# Fitting a minibinder to a HEPN domain

How can a small protein cover a surface where aromatic rings and greasy side chains lie among charged groups? Burying nonpolar atoms is generally favorable, but a polar group that gives up its water needs a new partner. That is the problem posed by this largely helical site on a HEPN domain-containing protein from Candidatus Woesearchaeota.

Target sequence: MPQARGFLSMAHISLDDLTCVRSPLWQATITYYCCYYSLTAVLVAADIKSEIHQCTLAAMDHAVPYPARTKRSIHSAFRSRINAQYHTRDIGSQSTGPRLALCREVLLESQAILADKHIIAEIRSAIAYM

Starting binder, 81 residues: GEEEEEKFLKALRFMARFMRLMASISSSNGGDVDNLTPEQQKEREKLKREFHKNRDEIKRMNKKYGIMPEDDFDFMAEFLN

Predicted structure:
């Protein structure tokens, strides 16, 4: 699946970029993109159409077998990006370490899912009834 | 086919270059987009030229594959205007 591999590459690039960034706004943004691209690679492999892009978290919660803790952390990353965009609220107290750990975990879990055609088929089936 | 896949990958590489430029700006001057180094300015100009030449295709690929949210695309388009 070339689209899935493309998004997975973007997740790897995002992870690399996170190691170079000092701005809390951009750390939050890059963390979001790493999680988004990892998740989108899985969804694309399960034949998810682009028009449900805004429903990405709902599809994850419904059908993607990430650990519950990982799903909560992905939700938090999406919220942090939104808060940084719409508010002047200080997000600079968060350290790079937890963000890197999340990105590495999500990317690893996504790669494991992508390597298992039976898991992908289950995701595809679950999403078809959304 | 192969032509659509090539256009998708080209759009992804373009987006990756944009994201890497933003990461560079954030690292070197606290994210001040109005105070770029000469190297950052040169890369911005290259991205501007490519974006203007390929705007419709990049926009189409983004809508089709969801490469970035519409708000982020608008920010990029303004930055590269």
């Amino acid at each position: 699946m070339p689209q899935a591999r493309g998004f997975l590459s973007m997740a790897h690039i995002s992870l690399d970029d996170l190691t170079c960034v000092r701005s809390p706004l951009w750390q939050a943004t890059i963390t979001y993109y790493c999680c988004y691209y990892s998740l989108t690679a899985v969804l694309v492999a399960a034949d998810i159409k682009s028009e449900i892009h805004q429903c990405t978290l709902a599809a994850m919660d419904h059908a993607v077998p990430y650990p519950a803790r990982t799903k909560r952390s992905i939700h938090s990353a999406f919220r942090s990006r939104i808060n940084a965009q719409y508010h002047t609220r200080d997000i600079g107290s968060q350290s790079t370490g937890p963000r890197l750990a999340l990105c590495r975990e999500v990317l690893l879990e996504s790669q494991a899912i992508l390597a298992d055609k039976h898991i992908i088929a289950e995701i595809r089936s679950a999403i078809a009834y959304m | 086919g192969e032509e659509e896949e090539e256009k998708f990958l080209k759009a992804l590489r373009f987006m990756a270059r944009f994201m890497r430029l933003m990461a560079s700006i954030s690292s070197s001057n606290g994210g001040d987009v109005d105070n770029l180094t000469p190297e950052q300015q040169k890369e911005r100009e290259k991205l501007k030229r490519e974006f203007h030449k390929n705007r419709d295709e990049i926009k189409r690929m983004n809508k089709k594959y969801g490469i970035m949210p519409e708000d982020d695309f608008d920010f990029m388009a303004e930055f590269l205007n």

All structures and effects on binding described here come from computation, not experiment. Each candidate alters the running best, and its substitutions carry forward only where stated. Residues belong to the binder unless identified as the target's.

## The loops and their surroundings

What happens with Glu57Met in helix 2 and Gly66Ser in the following loop?

Result: The pair is predicted to be helpful and becomes the running best. Ser66 keeps glycine's backbone hydrogen bond to target Tyr36, while position 57 has no lasting target contact in either form. Elsewhere, Arg20 gains packing against target Asp17. Neither substitution can be credited alone.

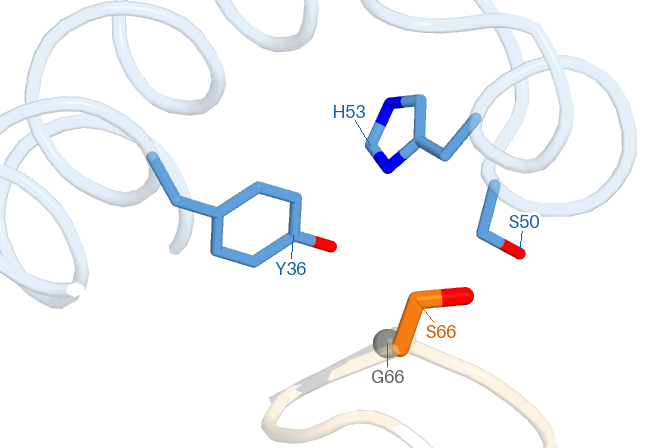
Gly66Ser is shown with target Tyr36, Ser50 and His53, with the old side chain gray, the new one orange and target residues blue. Here and below, any dashes link polar atoms that lie close in one sampled model; the discussion ignores those that don't recur across predictions.

Do the loop substitutions Val33Pro and Met68Ile matter?

Result: They are predicted to be harmless, without improving the running best. Position 33 stays off the interface, and Ile68 replaces methionine as a nonpolar neighbor of target Tyr33.

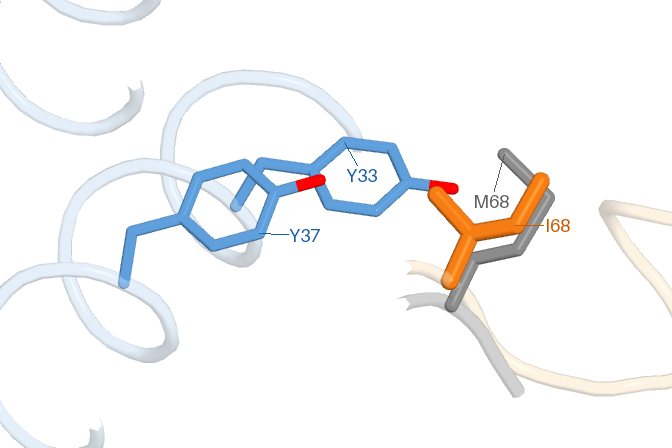
Met68Ile appears beside target Tyr33 and Tyr37.

## Helix 1 and the approach to helix 3

What does Phe8His, an exchange of rings in helix 1, do?

Result: It is predicted to be very harmful. Both rings rest against target Gln3 and Phe7, so the difference may be chemical: histidine is smaller and more polar, and probably costlier to bury.

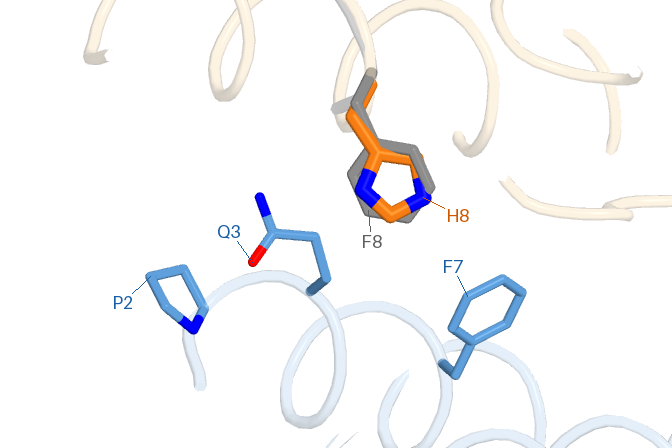
Phe8His is shown with target Pro2, Gln3 and Phe7.

How does the loop respond to Ile67Leu, which moves a side-chain branch?

Result: This candidate is predicted to be harmful. Leu67 retains the backbone hydrogen bond to target Tyr37 and adds contact with target Phe7, while Arg20 loses its packing on target Asp17. These mixed changes offer no clear explanation.

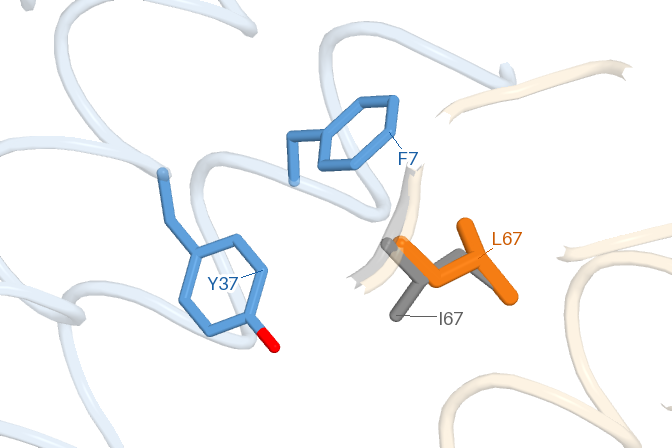
Ile67Leu appears with target Phe7 and Tyr37.

What follows from Asp72Tyr in helix 3?

Result: The substitution is predicted to be severely harmful. Asp72 hydrogen-bonds to target Tyr33 and forms a salt bridge with target Arg81. With tyrosine, the binder cannot be placed reliably, so lost charge and added bulk are only plausible causes.

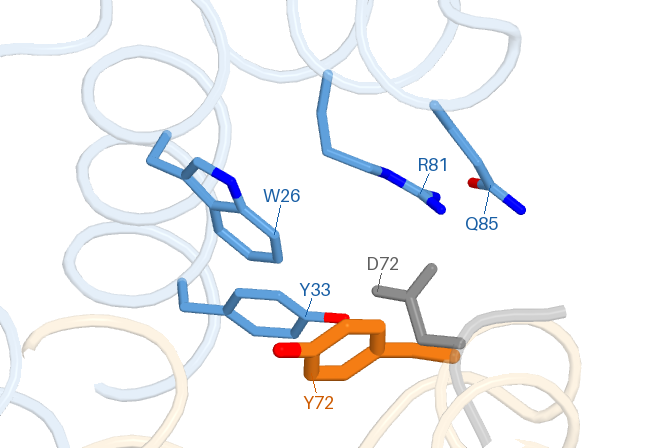
Asp72Tyr is drawn with target Trp26, Tyr33, Arg81 and Gln85.

What about Phe8Ile in helix 1 with Gly30Leu in a loop?

Result: Together they are predicted to be very harmful. Ile8 loses target Phe7 and only grazes target Gln3, which Tyr65 also leaves. Leu12 picks up target Phe7, and position 30 remains off the interface. The missing ring is a likely cause, though replacing a loop glycine could also matter.

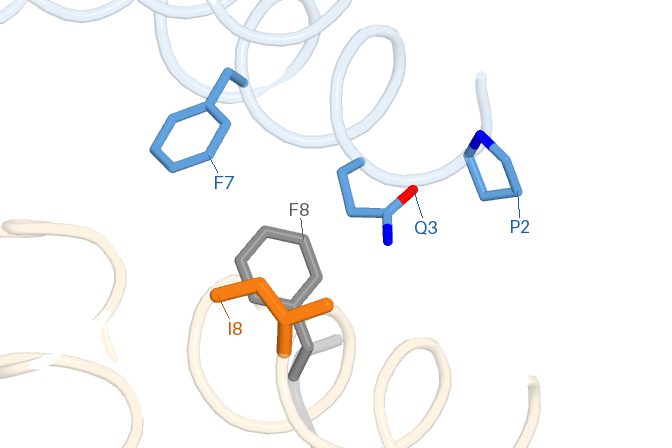
Phe8Ile appears with target Pro2, Gln3 and Phe7.

How does Arg20Val, farther along helix 1, fare?

Result: It is predicted to be strongly harmful. Arginine lies against target Asp17 and pairs with its charge, whereas valine only skims target Ile13 and Asp17. Ala16 also loses target Ile13. The position seems to need reach and positive charge.

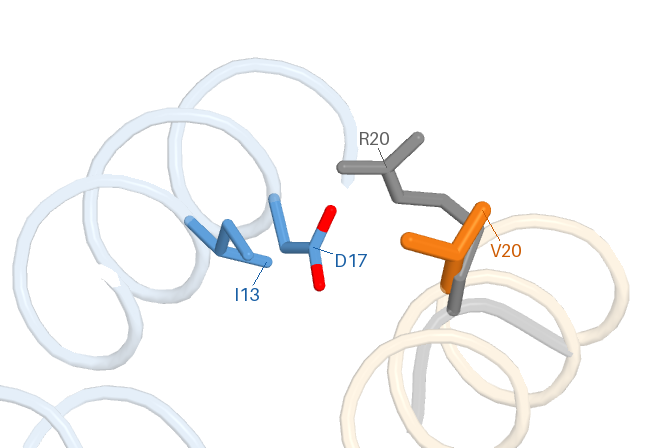
Arg20Val is shown beside target Ile13 and Asp17.

What if Met15Phe in helix 1 accompanies Phe75Met in helix 3?

Result: The combination is predicted to be helpful, and both join the running best. Position 15 still just brushes target Met10, and position 75 has no persistent target contact before or after. Ile67 gains packing on target Phe7 as Met68 loosens from target Tyr33, so the benefit may be indirect.

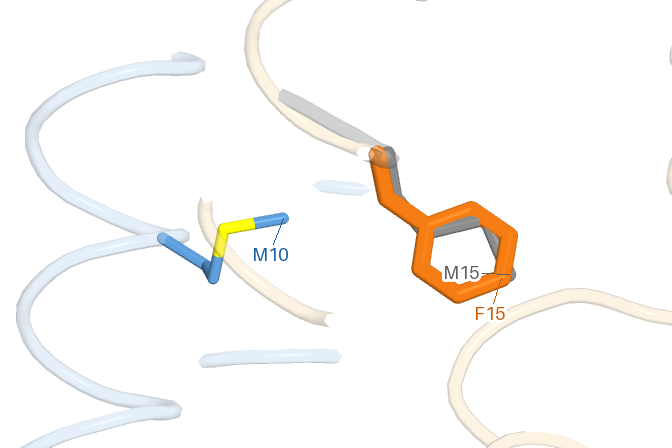
Met15Phe appears with target Met10.

What do Glu5Gln and Ser26Arg do at opposite ends of helix 1?

Result: They are predicted to be harmful. Position 5 still meets target Pro2 and position 26 still meets target Trp26, but Met19 loses its contact with that tryptophan. The long arginine may disturb nearby packing, although its effect is not isolated.

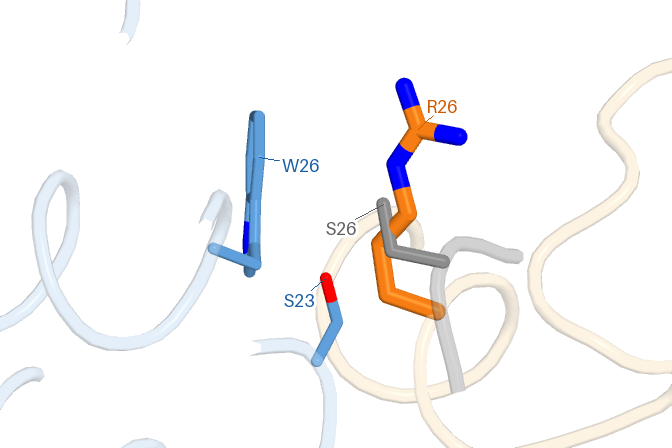
Ser26Arg is drawn with target Ser23 and Trp26.

Does Ser66Gly, restoring the original loop residue, change anything?

Result: The reversal is predicted to be harmless, and the running best keeps serine. Glycine preserves the backbone bond to target Tyr36 but drops a hydrogen bond that serine now makes to the backbone of target Ser50. That extra bond apparently contributes little.

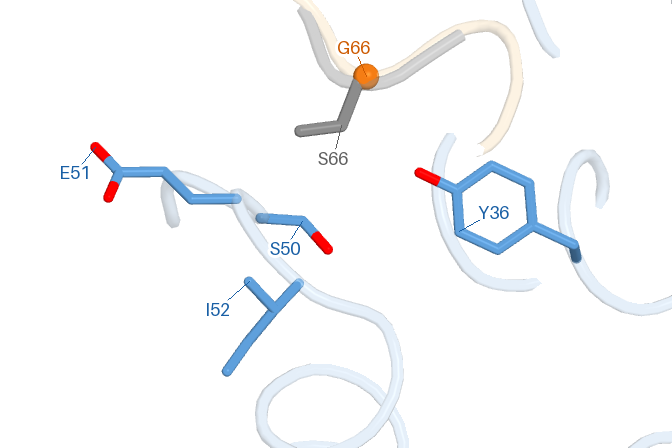
Ser66Gly appears with target Tyr36, Ser50, Glu51 and Ile52.

## The helical faces

What happens when Ala23Tyr and Ser27Trp put rings near the end of helix 1?

Result: This candidate is predicted to be very harmful. The small originals touch the target only lightly. Tyr23 presses against target Asp17, Val21, Trp26 and Ile30, and Trp27 against target Arg22. Met19 trades target Trp26 for target Tyr37, while Ala16 and Arg20 lose packing on target Ile13 and Asp17, respectively. The added bulk may unseat the helix.

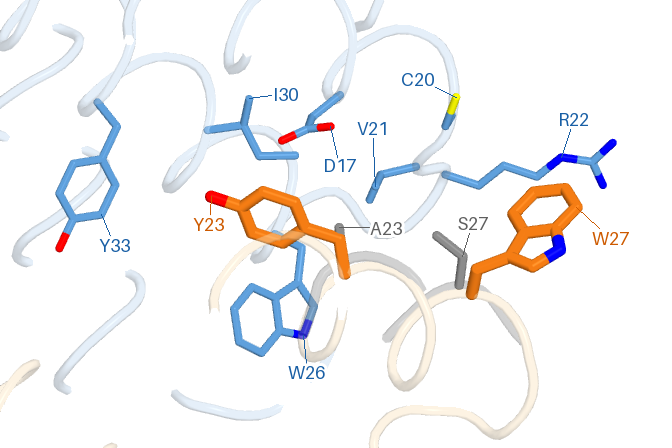
Ala23Tyr and Ser27Trp are shown with target Asp17, Val21, Arg22, Trp26 and Ile30.

How does Ala23Met in helix 1 combine with Asp72Asn in helix 3?

Result: The pair is predicted to be strongly harmful. Met23 makes firmer contact with target Asp17, Val21 and Ile30. Asn72 keeps hydrogen bonds to target Tyr33 and Gln85 but, being neutral, loses the salt bridge to target Arg81. Pro69 also leaves that arginine, and Ala16 leaves target Ile13. Lost charge would fit Asp72Tyr too, but crowding at position 23 remains possible.

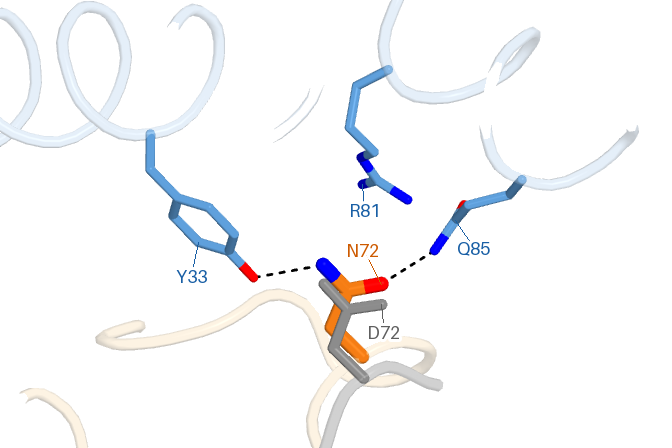
Asp72Asn appears with target Tyr33, Arg81 and Gln85.

What comes of Phe8Gln and Met22Ile, both in helix 1?

Result: They are predicted to be very harmful. Gln8 keeps target Gln3 but loses target Phe7, while position 22 stays against target Trp26. Ala23 gains target Asp17 and Ser27 bonds to the backbone of target Cys20, yet Met19 and Arg20 lose packing on target Trp26 and Asp17. Removing the phenyl ring is again a suspect.

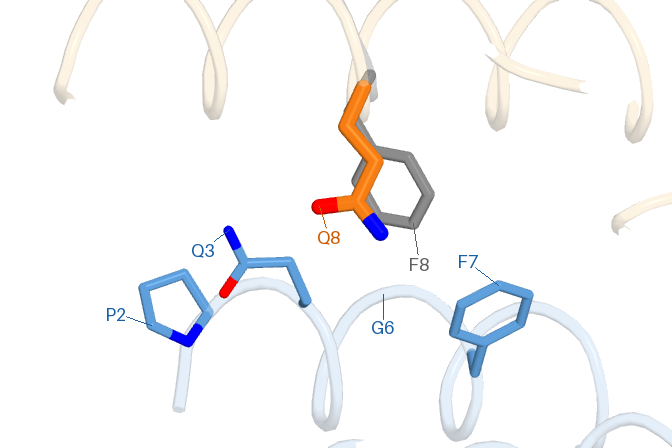
Phe8Gln is drawn with target Pro2, Gln3, Gly6 and Phe7.

## The junction between helices 2 and 3

Does Met68Thr make a difference in the loop?

Result: It is predicted to be harmless and is not carried forward. Threonine sits against target Tyr33, which methionine now only brushes. As with isoleucine, side-chain identity seems to matter little here.

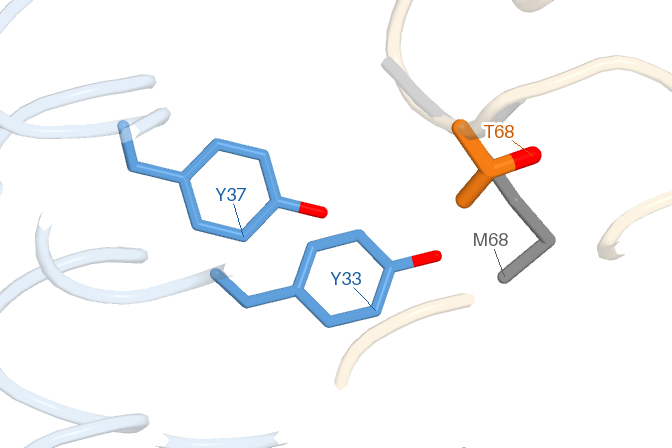
Met68Thr appears beside target Tyr33 and Tyr37.

And Pro69Leu, one position along?

Result: This substitution is predicted to be helpful and enters the running best. Proline rests on target Tyr32, Tyr33 and Arg81. Leucine packs against target Tyr32, His53 and Arg81, and its backbone hydrogen-bonds to target Tyr33. Unlike proline, it has a backbone NH to donate, which may explain the gain. Asp72 and Met75 also gain packing on target Tyr33 and Trp26, respectively.

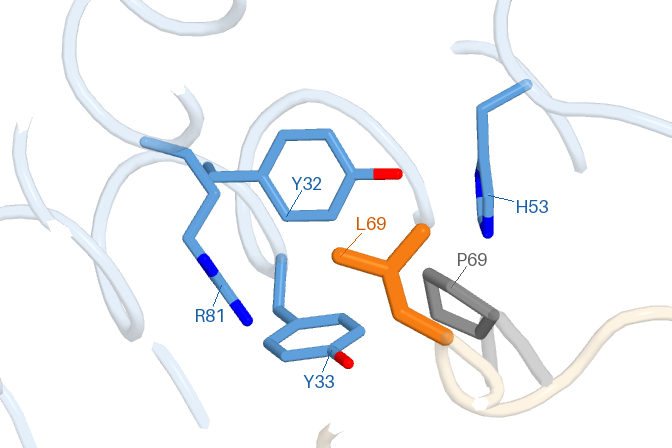
Pro69Leu is shown with target Tyr32, Tyr33, His53 and Arg81.

What does Tyr65Asn do at the end of helix 2?

Result: It is predicted to be harmless, leaving the running best unchanged. Tyrosine's packing on target Gln3 gives way to glancing contact with target Phe7 and Tyr36, suggesting this ring is dispensable.

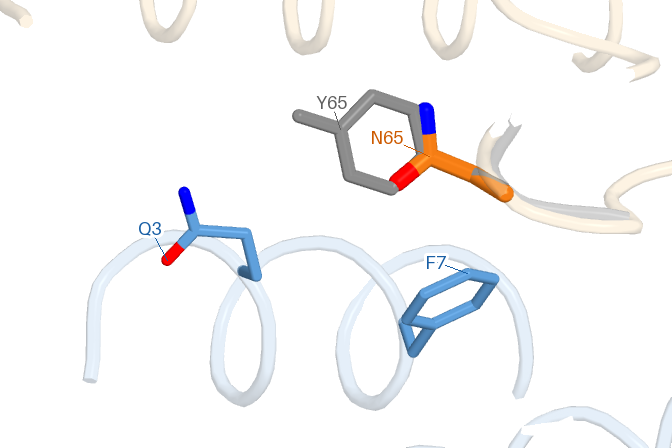
Tyr65Asn appears with target Gln3 and Phe7.

## Along helix 1

How do Phe8Met and Leu12Lys, a helical turn apart, fare?

Result: They are predicted to be severely harmful. Met8 retains target Gln3 but loses target Phe7. Lys12 keeps target Met10 and exchanges target Gly6 for Phe7, while Glu5 loses target Pro2. Both the missing ring and a charge among nonpolar neighbors could contribute.

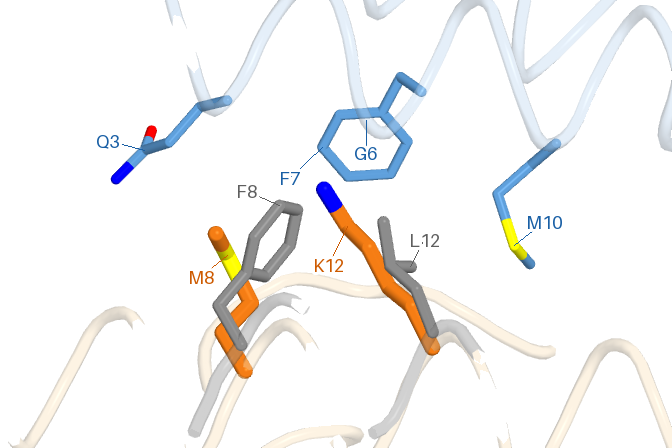
Leu12Lys and Phe8Met are drawn with target Gln3, Gly6, Phe7 and Met10.

What about Met19His in helix 1 with Ile67Leu in the loop?

Result: This pairing is predicted to be very harmful. His19 keeps target Tyr33 but loses target Trp26. Leu67 retains target Phe7 and the backbone bond to target Tyr37, but stops packing on that tyrosine. Arg20 also loses packing on target Asp17. Ile67Leu alone is unfavorable in an earlier design, so histidine cannot take all the blame.

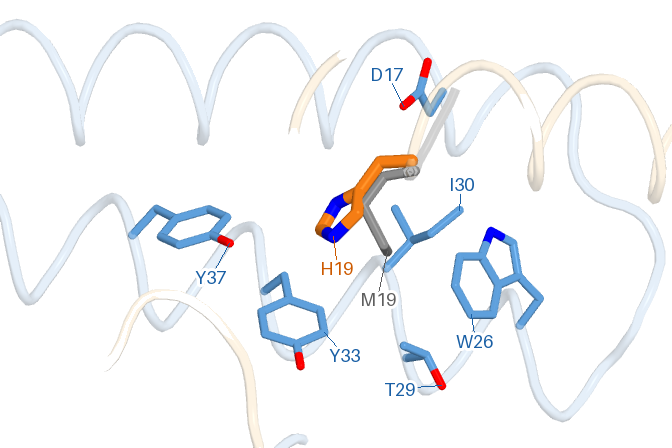
Met19His appears with target Asp17, Trp26, Thr29, Ile30, Tyr33 and Tyr37.

What happens when Ala16Gly removes a methyl group from helix 1?

Result: The change is predicted to be harmless and is not kept. Contact with target Met10 and Ile13 becomes faint, so alanine's packing apparently adds little.

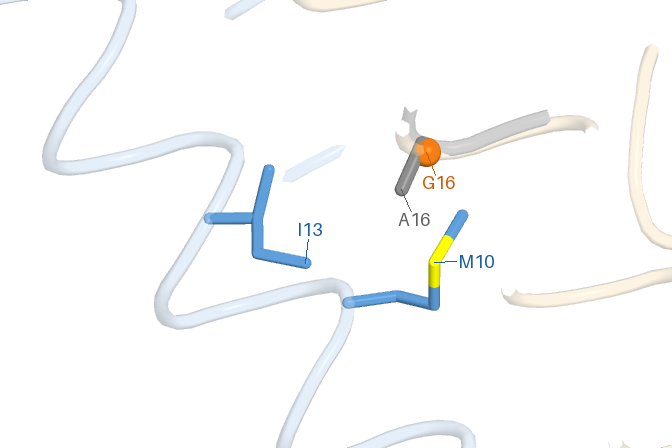
Ala16Gly is shown with target Met10 and Ile13.

## The whole interface

The overall best design carries Met15Phe, Glu57Met, Gly66Ser, Pro69Leu and Phe75Met. It is predicted to be far better than the start, with a confidently modelled interface.

Final sequence: GEEEEEKFLKALRFFARFMRLMASISSSNGGDVDNLTPEQQKEREKLKREFHKNRDMIKRMNKKYSIMLEDDFDMMAEFLN

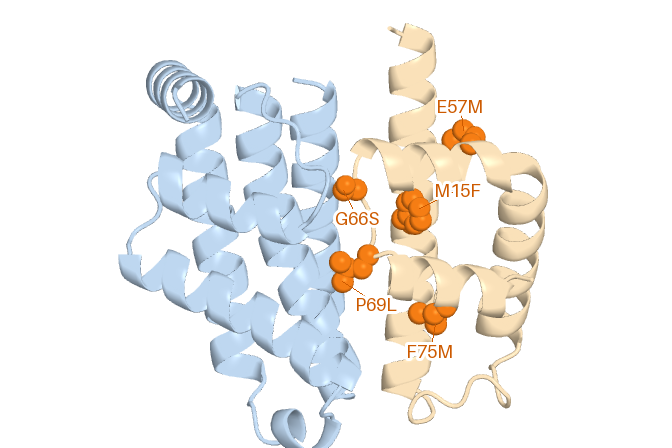
The final complex shows the target in pale blue, the binder in pale orange and side chains that differ from the start as orange spheres.

The predictions favor a phenyl ring at position 8 against target Gln3 and Phe7, with two complementary charges: Arg20 facing target Asp17, and Asp72 facing target Arg81. In the loop, they prefer isoleucine to leucine at 67 and leucine to proline at 69, with backbone hydrogen bonds to target Tyr37 and Tyr33. Less certainly, since the evidence comes from paired substitutions, they favor nonpolar Leu12 and Met19 and small residues at 23, 26 and 27.

Positions 16, 65, 66 and 68 tolerate the alternatives tried. The changes to avoid, as modelled, are replacing Phe8, breaking either salt bridge and crowding the end of helix 1, even when the bulk creates new contacts.